W115 is the landmark of this site: a tryptophan in a loop of the target, with two acidic residues, D112 and D116, close by in sequence. The target is 8-oxo-dGTP diphosphatase from Actinomycetes, an enzyme of a family known for clearing oxidized nucleotides. Around W115 lie more loop residues (V117, A118, W119, D121), a helix carrying V124, P125 and R128, and two strand residues, R35 and P76. The site therefore offers greasy patches, much negative charge and two arginines.

Target sequence: MTPRADRIVVVGAALFDGGRLLAARRSAPADLAGRWELPGGKVEPGERPEDALARELREELGVDAEPVGRVPGEWPLRAPYVLRVWTARLRPGSPAPRPLQDHDELRWLTPDEIWDVAWLDQDVPAVREALARSGAGLPGHTAASRGVSNTQGTASNPQGPAAARQPRDPGS

The binder is a 73-residue minibinder that meets this surface with two helices. On helix 1, K15 formed salt bridges with the target's D112 and D116, Q19 and N22 hydrogen-bonded around W115 to V117, S26 hydrogen-bonded to D121, and E29 paired with R35. On helix 2, V49, I50 and V53 lay against P125, V124 and W115, while E52 paired with R128 and R61 with D112.

Starting binder sequence: MPKTRRERVAEILEKIANQVENFDISLKEFLQKVEDGTATEQQAENFLVIREVYLSNFRMRLEELAEALKEEQ

The predicted pose of the binder on its target:
């Protein structure tokens, strides 16, 4: 629990379909470009986190998704942000995901592929916890996990308003 | 058609190489923060999780490789 009244919740989605987890490669800012994350974004004033999750997935991926369950824990990001994660699923009839903003590539990762992408450091503890709670049963996760908090970089502001549209997709 | 032993070995080696590269990215970034004196306790805790995840996966891949090499072909 964070005692600060000014913490801002960022929601992240562990979006599962057919036992696969969706990962999204950041296209901006430059210091995050090429690294993979759970898609999501800030909860807006007066917005419920679950509604923020659905809204962000629609905006970033073009999907109609719903939260399924809260992944226990929270992970500090660069102040004042804290990451909270939900498992999520596509509603029937949802379009397929597309990288509509802030991402240039999407992958549906099988359990065997989860660690084949370069996750943002801050997302690794959350991804591991999401897999453990989802019942994905991935071989190779260990019992040595601990409750962890995550803080991204220091002075940089990666959420700046000049979100670069990605005219150049990095190769997969 | 089932994959041959050679094909399975090649795939395991590719996964190991990719995971080594991914771990090295995180390691280099964390060590730079330590050298700069900017590493936070939270970043250290995250890196301990990253280390545990990658070491566990390396061990699993090496075991998988050893099993593939023991198969009759």
């Amino acid at each position: 629990m964070t005692p600060r009244a000014d913490r801002i919740v960022v929601v992240g989605a562990a979006l599962f379909d057919g036992g696969r987890l969706l990962a999204a490669r950041r296209s901006a800012p430059a210091d995050l470009a090429g690294r993979w994350e759970l898609p999501g974004g800030k909860v807006e004033p007066g917005e419920r986190p679950e509604d923020a999750l659905a809204r962000e997935l629609r905006e970033e991926l073009g999907v109609d998704a719903e939260p399924v369950g809260r992944v226990p824990g929270e992970w500090p990001l660069r102040a004042p942000y804290v990451l909270r994660v939900w498992t999520a699923r596509l509603r029937p009839g949802s379009p397929a995901p597309r990288p509509l903003q802030d991402h240039d590539e999407l992958r549906w990762l099988t359990p065997d592929e989860i660690w084949d992408v370069a996750w943002l450091d801050q997302d690794v503890p959350a991804v591991r916890e999401a897999l453990a709670r989802s019942g994905a049963g991935l071989p190779g996760h260990t019992a040595a996990s601990r409750g962890v908090s995550n803080t991204q970089g220091t002075a940089s502001n990666p959420q700046g308003p000049a979100a670069a549209r990605q005219p150049r997709d990095p190769g997969s | 058609m089932p994959k041959t032993r050679r094909e399975r070995v090649a795939e395991i080696l590719e996964k190991i190489a990719n995971q080594v590269e991914n771990f090295d990215i995180s390691l280099k970034e964390f060590l730079q923060k330590v050298e700069d004196g900017t590493a936070t306790e939270q970043q250290a805790e995250n890196f301990l999780v990253i280390r545990e995840v990658y070491l566990s996966n390396f061990r699993m891949r090496l075991e998988e490789l050893a099993e593939a090499l023991k198969e009759e072909q």

All structures and outcomes here are computed, not measured: what each edit did was inferred from how a structure prediction model rated the interface. Each round altered the best design so far, called the parent.

### Round 1: N18I + Y54E + R61Q

N18, on helix 1, had no lasting contact with the target. On helix 2, Y54 lightly touched W115 and V117, and R61 held D112 by a salt bridge and a hydrogen bond to its backbone. The triple edit was predicted to bind far more weakly, so the parent stayed. The model did not settle on a trustworthy placement, leaving no new contacts to read. One plausible factor is charge: R61Q removed a positive charge facing D112, though the three edits cannot be separated.

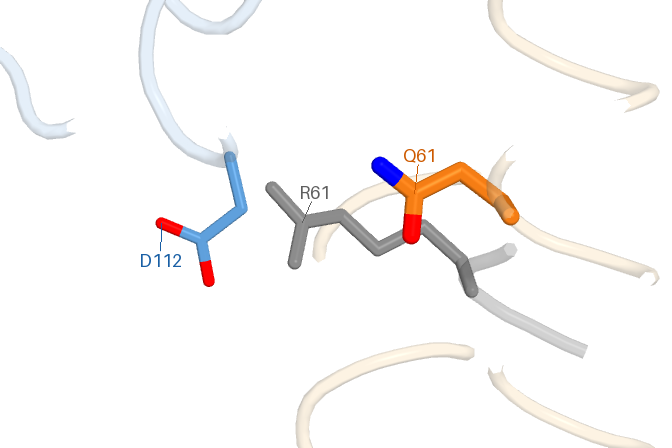
Close-up of R61Q near the target's D112, with the old side chain in gray, the new one in orange and the target in blue. Dashes in these pictures mark polar contacts in a single prediction; the text follows the consensus of the predictions, so the two can differ.

### Round 2: S26K

S26 sits on helix 1, where its small hydroxyl side chain hydrogen-bonded to D121. With lysine there, the design was predicted to bind far more weakly, and the parent was kept. Again no reliable pose emerged. A positive charge near D121 might have been expected to help, so the contacts do not explain this result.

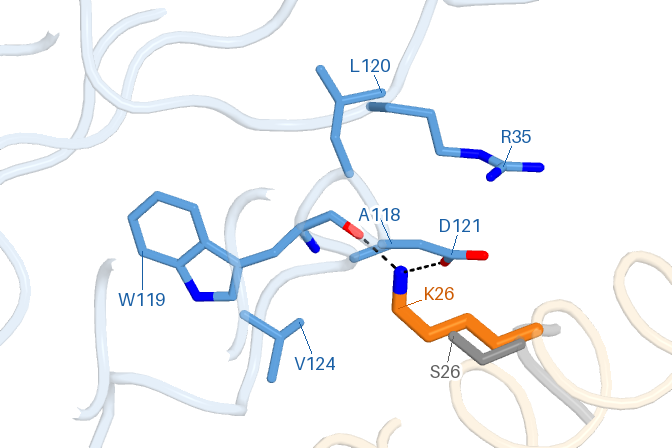
Close-up of S26K, with the target's R35, W119, D121 and V124 among the residues drawn.

### Round 3: E64Q

E64 lies near the end of helix 2, one turn beyond R61, and made no steady contact with the target. This single edit was predicted to bind more tightly, and it became the new parent. Q64 hydrogen-bonded to D112, and R61 added a salt bridge with D116. In exchange, Q19 lost its contact with W115, and N22 kept its hydrogen bond to the backbone of D116 but not those to W115 and V117. The likely reason is that glutamine removes a negative charge from an acidic neighborhood.

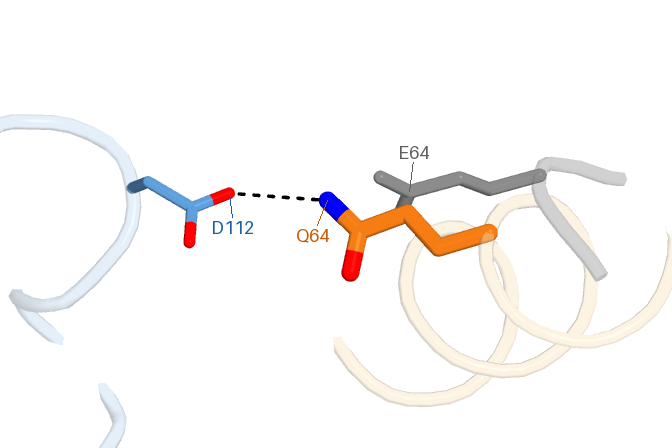
Close-up of E64Q beside the target's D112.

### Round 4: K33R + Q43L + V53I

K33, on helix 1, rested against G171 in the target's tail, and Q43, on helix 2, hydrogen-bonded to that glycine's backbone. V53, also on helix 2, lay against W115 and R128. Together the edits were predicted to bind far more weakly, and the parent was retained. R33 and L43 both lost G171, while I53 touched the same two residues as valine had. The lost tail contacts may have contributed, but they seem too modest to account for so large a drop.

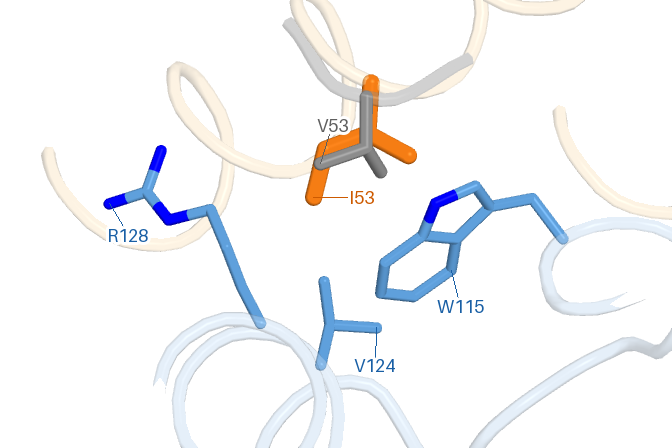
Close-up of V53I with the target's W115, V124 and R128.

### Round 5: K15R

K15, on helix 1, bridged D112 and D116 with its positive charge. Swapping in arginine was predicted to leave binding about the same, so the parent did not change. R15 kept both salt bridges and added a hydrogen bond to the backbone of D112. Both side chains are long and positively charged, which probably explains why either one served.

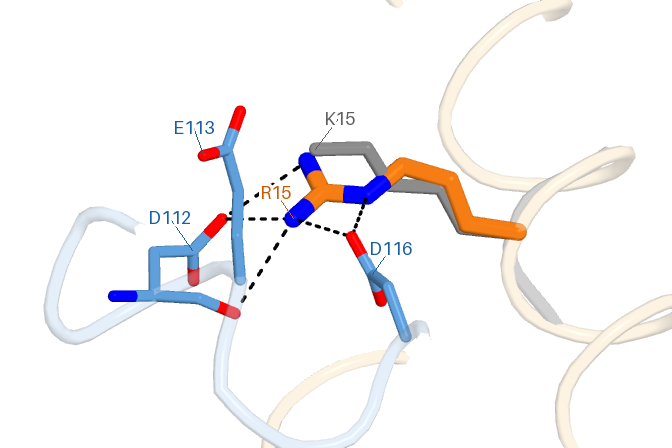
Close-up of K15R with the target's D112, E113 and D116, the old binder laid onto the new pose.

### Round 6: N18Y

N18 was still without a steady partner, on helix 1 between K15 and N22. Tyrosine at this position was predicted to bind more weakly, and the parent stood. Y18 only grazed D116 and A118, and the whole pose shifted: K15 lost its salt bridge with D112, and E29 lost the one with R35. The bulk of the new ring may have disturbed the fit, at the expense of those charged pairs.

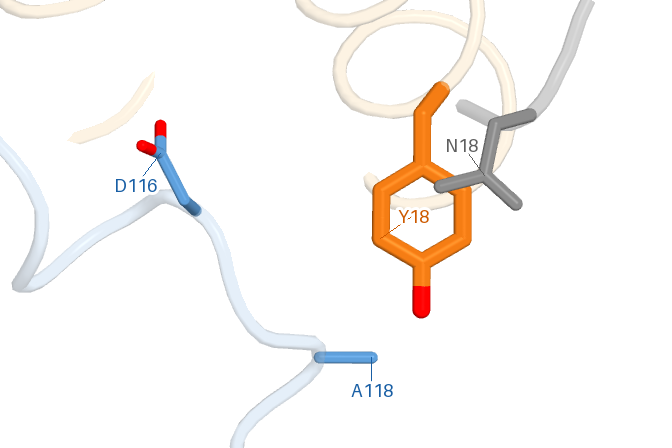
Close-up of N18Y with the target's D116 and A118.

### Round 7: N22Q + E29M + E52D

N22, on helix 1, hydrogen-bonded to the backbone of D116 and touched A118. Further along that helix, E29 paired with R35, although it also sat near the like-charged D121. On helix 2, E52 paired with R128. The combination was predicted to bind far more weakly, and the parent remained. Q22 kept only A118, M29 touched nothing steadily, and D52 made just slight contact with R128. Weakened charge pairing with both target arginines is the likeliest cause, though the edits' shares are unknown.

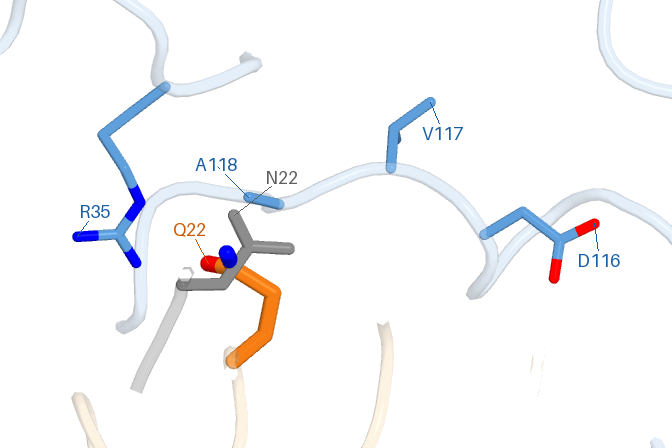
Close-up of N22Q with the target's R35, D116, V117 and A118.

### Round 8: E52D

Here the helix 2 edit was tried alone, against the same E52 to R128 salt bridge. It was predicted to bind more weakly, and the parent was kept. D52 again had only a faint contact with R128, and the pose shifted, bringing V53 against V124. Aspartate has the same charge as glutamate but is shorter, so it probably reaches R128 less well.

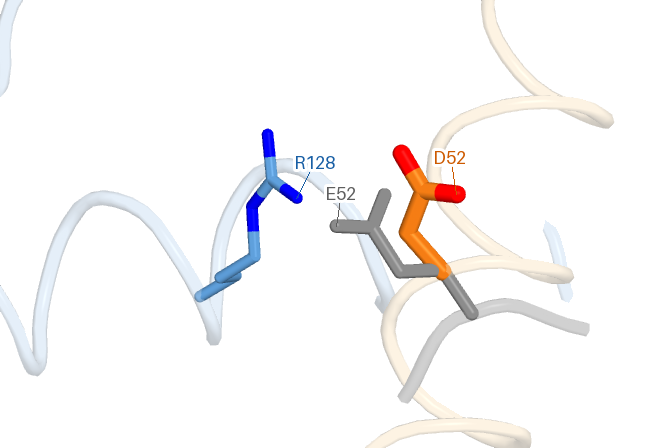
Close-up of E52D with the target's R128.

### Round 9: S26H + Q42M + I50Y

S26 still hydrogen-bonded to D121 from helix 1. On helix 2, Q42 lay against P76, and I50 against D121 and V124. The three edits together were predicted to bind far more weakly, leaving the parent in place. No dependable pose was found, so there are no new contacts to compare, and nothing shows which edit did the harm.

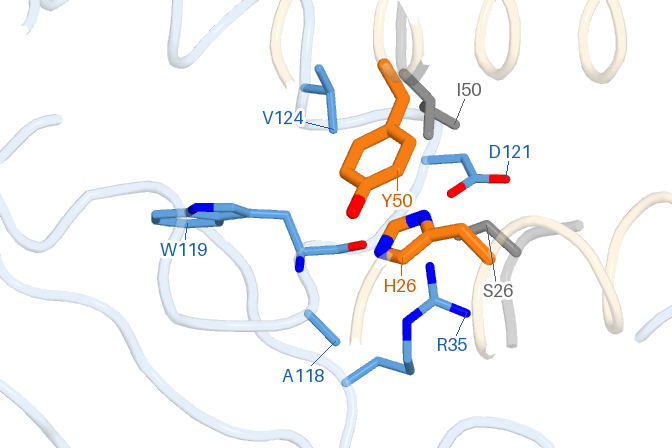
Close-up of S26H and I50Y, with the target's W119, D121 and V124 among the residues drawn.

### Round 10: S26Y + L55S

S26 kept its hydrogen bond to D121, while L55, on helix 2, had no steady contact with the target. This pair was predicted to bind more tightly and became the new parent. Y26 hydrogen-bonded to the backbone of W119 and lay against D121; S55, like L55, touched nothing, and the pose shifted. Tyrosine's larger surface and hydroxyl group plausibly helped, but L55S was never tested apart from it.

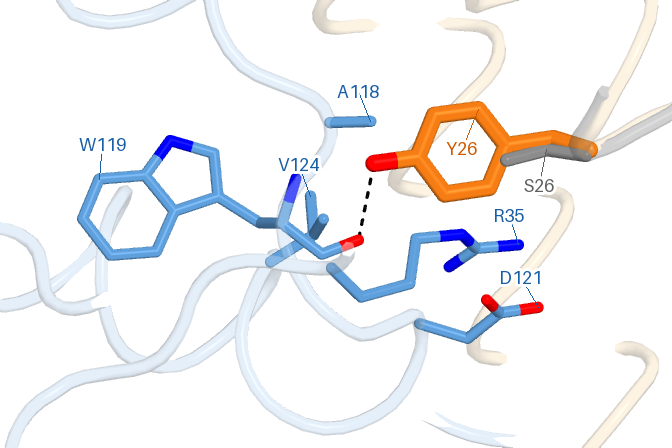
Close-up of S26Y with the target's R35, A118, W119, D121 and V124, the old binder laid onto the new pose.

### Round 11: Q42V + Y54H + R61L

All three positions are on helix 2. Q42 touched P76, Y54 brushed W115 and V117, and R61 held both D112 and D116 by salt bridges. The set was predicted to bind more weakly, so the parent was unchanged. V42 still met P76, and H54 only skimmed W115, but L61 had no steady contact. Q64 also lost its hydrogen bond to D112, and K15 exchanged its salt bridge there for a hydrogen bond to the backbone. The missing positive charge at position 61 is the likeliest reason, though not an isolated one.

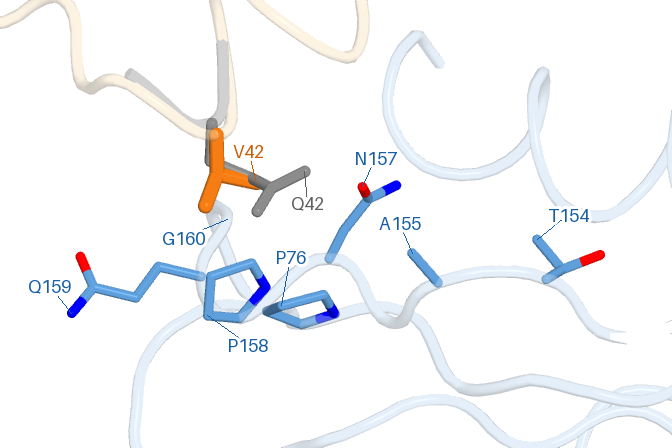
Close-up of Q42V, with the target's P76, T154 and A155 among the residues drawn.

### Round 12: Q43D + N46D

Q43 no longer had a steady contact, and N46, one turn further along helix 2, lightly touched D121, Q122 and P125. The two edits were predicted to bind far more weakly, and the parent was retained. Neither aspartate made a lasting contact, and V53 lost R128, although Y26 gained V124. New negative charge, at least at position 46 near D121, was probably unfavorable.

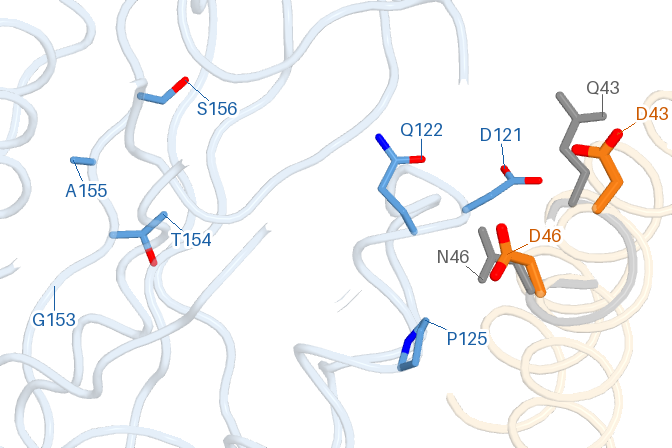
Close-up of N46D and Q43D, with the target's D121, Q122 and P125 among the residues drawn.

### Round 13: Y26F + I50Y

Y26, on helix 1, hydrogen-bonded to the backbone of W119 and lay against D121; I50, on helix 2, touched D121 and V124. The double edit was predicted to bind about as tightly as before, and the parent stayed. F26 spread over A118, W119, D121 and V124, while Y50 kept only V124. K33 gained a salt bridge with D121, but Q19 lost its hydrogen bond to D116. Gains and losses may simply have offset each other.

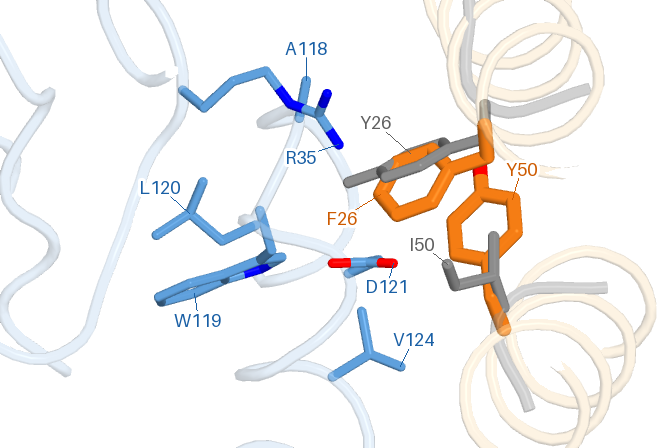
Close-up of Y26F and I50Y, with the target's A118, W119, D121 and V124 among the residues drawn.

### Round 14: Q19N + N22I + E63D

On helix 1, Q19 hydrogen-bonded to D116 and N22 to that residue's backbone. E63, on helix 2, had no steady contact. This trio was predicted to bind more tightly and became the new parent. N19 kept the hydrogen bond to D116, I22 lay against D116, V117 and A118, and D63 still touched nothing. Y54 gained a hydrogen bond to the backbone of W115, while V53 lost R128. Greasy isoleucine plausibly suits V117 and A118, but the edits were not separated.

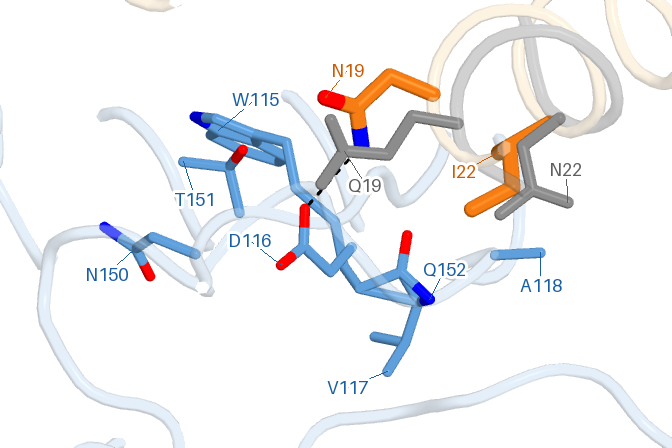
Close-up of N22I and Q19N, with the target's W115, D116, V117 and A118 among the residues drawn.

### Round 15: Y26F + R61Y

Y26 now hydrogen-bonded to the backbone of W119, G153 and T154, and R61 still bridged D112 and D116. The pair was predicted to bind more weakly, so the parent held. F26 touched W119, D121 and V124 but lost G153 and T154. Y61 hydrogen-bonded to D116 and to the backbone of D112, yet N19 and Q64 lost their acidic partners. An uncharged tyrosine cannot replace arginine's salt bridges, a likely part of the cause.

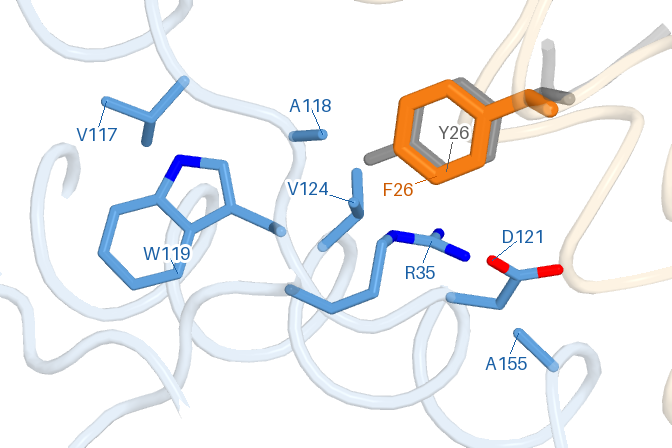
Close-up of Y26F, with the target's W119, D121 and V124 among the residues drawn.

### Round 16: E45R

E45, on helix 2, had no steady contact with the target. Reversing its charge was predicted to leave binding about the same, and the parent was not replaced. R45 found no lasting contact either, though the pose shifted. With no close partner, the new charge probably had little to act on.

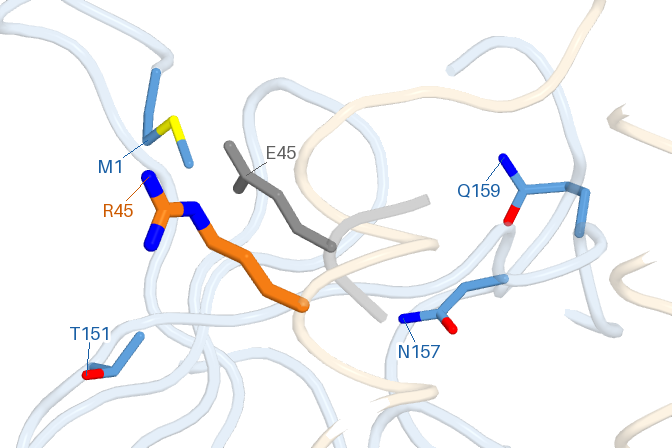
Close-up of E45R with the target's M1, T151, N157 and Q159.

### The best design

The best design is the parent set in round 14. It carries Q19N, N22I, S26Y, L55S, E63D and E64Q, and is predicted to bind far more tightly than the starting binder.

Final binder sequence: MPKTRRERVAEILEKIANNVEIFDIYLKEFLQKVEDGTATEQQAENFLVIREVYSSNFRMRLDQLAEALKEEQ

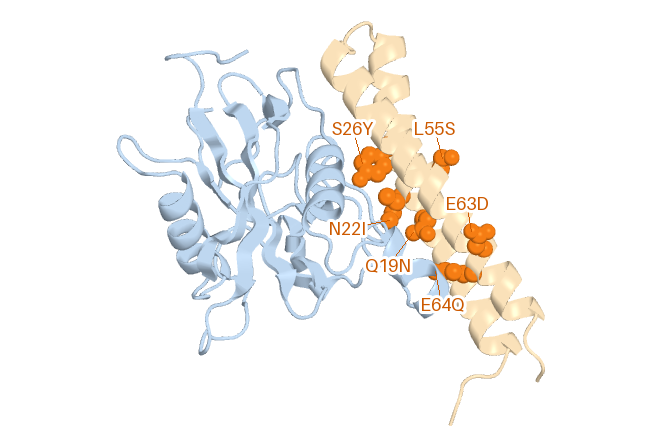
The whole final complex, target in pale blue and binder in pale orange, with the side chains that differ from the start as orange spheres.

### What this target wants from a binder

The predictions favor positive charge facing D112 and D116. Lysine or arginine serves at 15, and arginine looks best at 61, where glutamine, leucine and tyrosine all appeared in weaker designs, though always beside other edits. Position 64 favors neutral, polar glutamine over glutamate, and 19 suits a small polar residue that can hydrogen-bond to D116.

The target's arginines call for the opposite charge: glutamate at 52 for R128, where aspartate alone was weaker, and probably glutamate at 29 for R35.

Between them, greasy and aromatic side chains fit. Isoleucine at 22 lies along V117 and A118, and tyrosine at 26 reaches W119 and the loop at G153 and T154; both arrived with other edits, so their credit is tentative. V49, I50 and V53 cover P125, V124 and W115.

The predictions advise against lysine at 26, tyrosine at 18 and, less certainly, added acid at 43 and 46. Position 45 appears free to vary.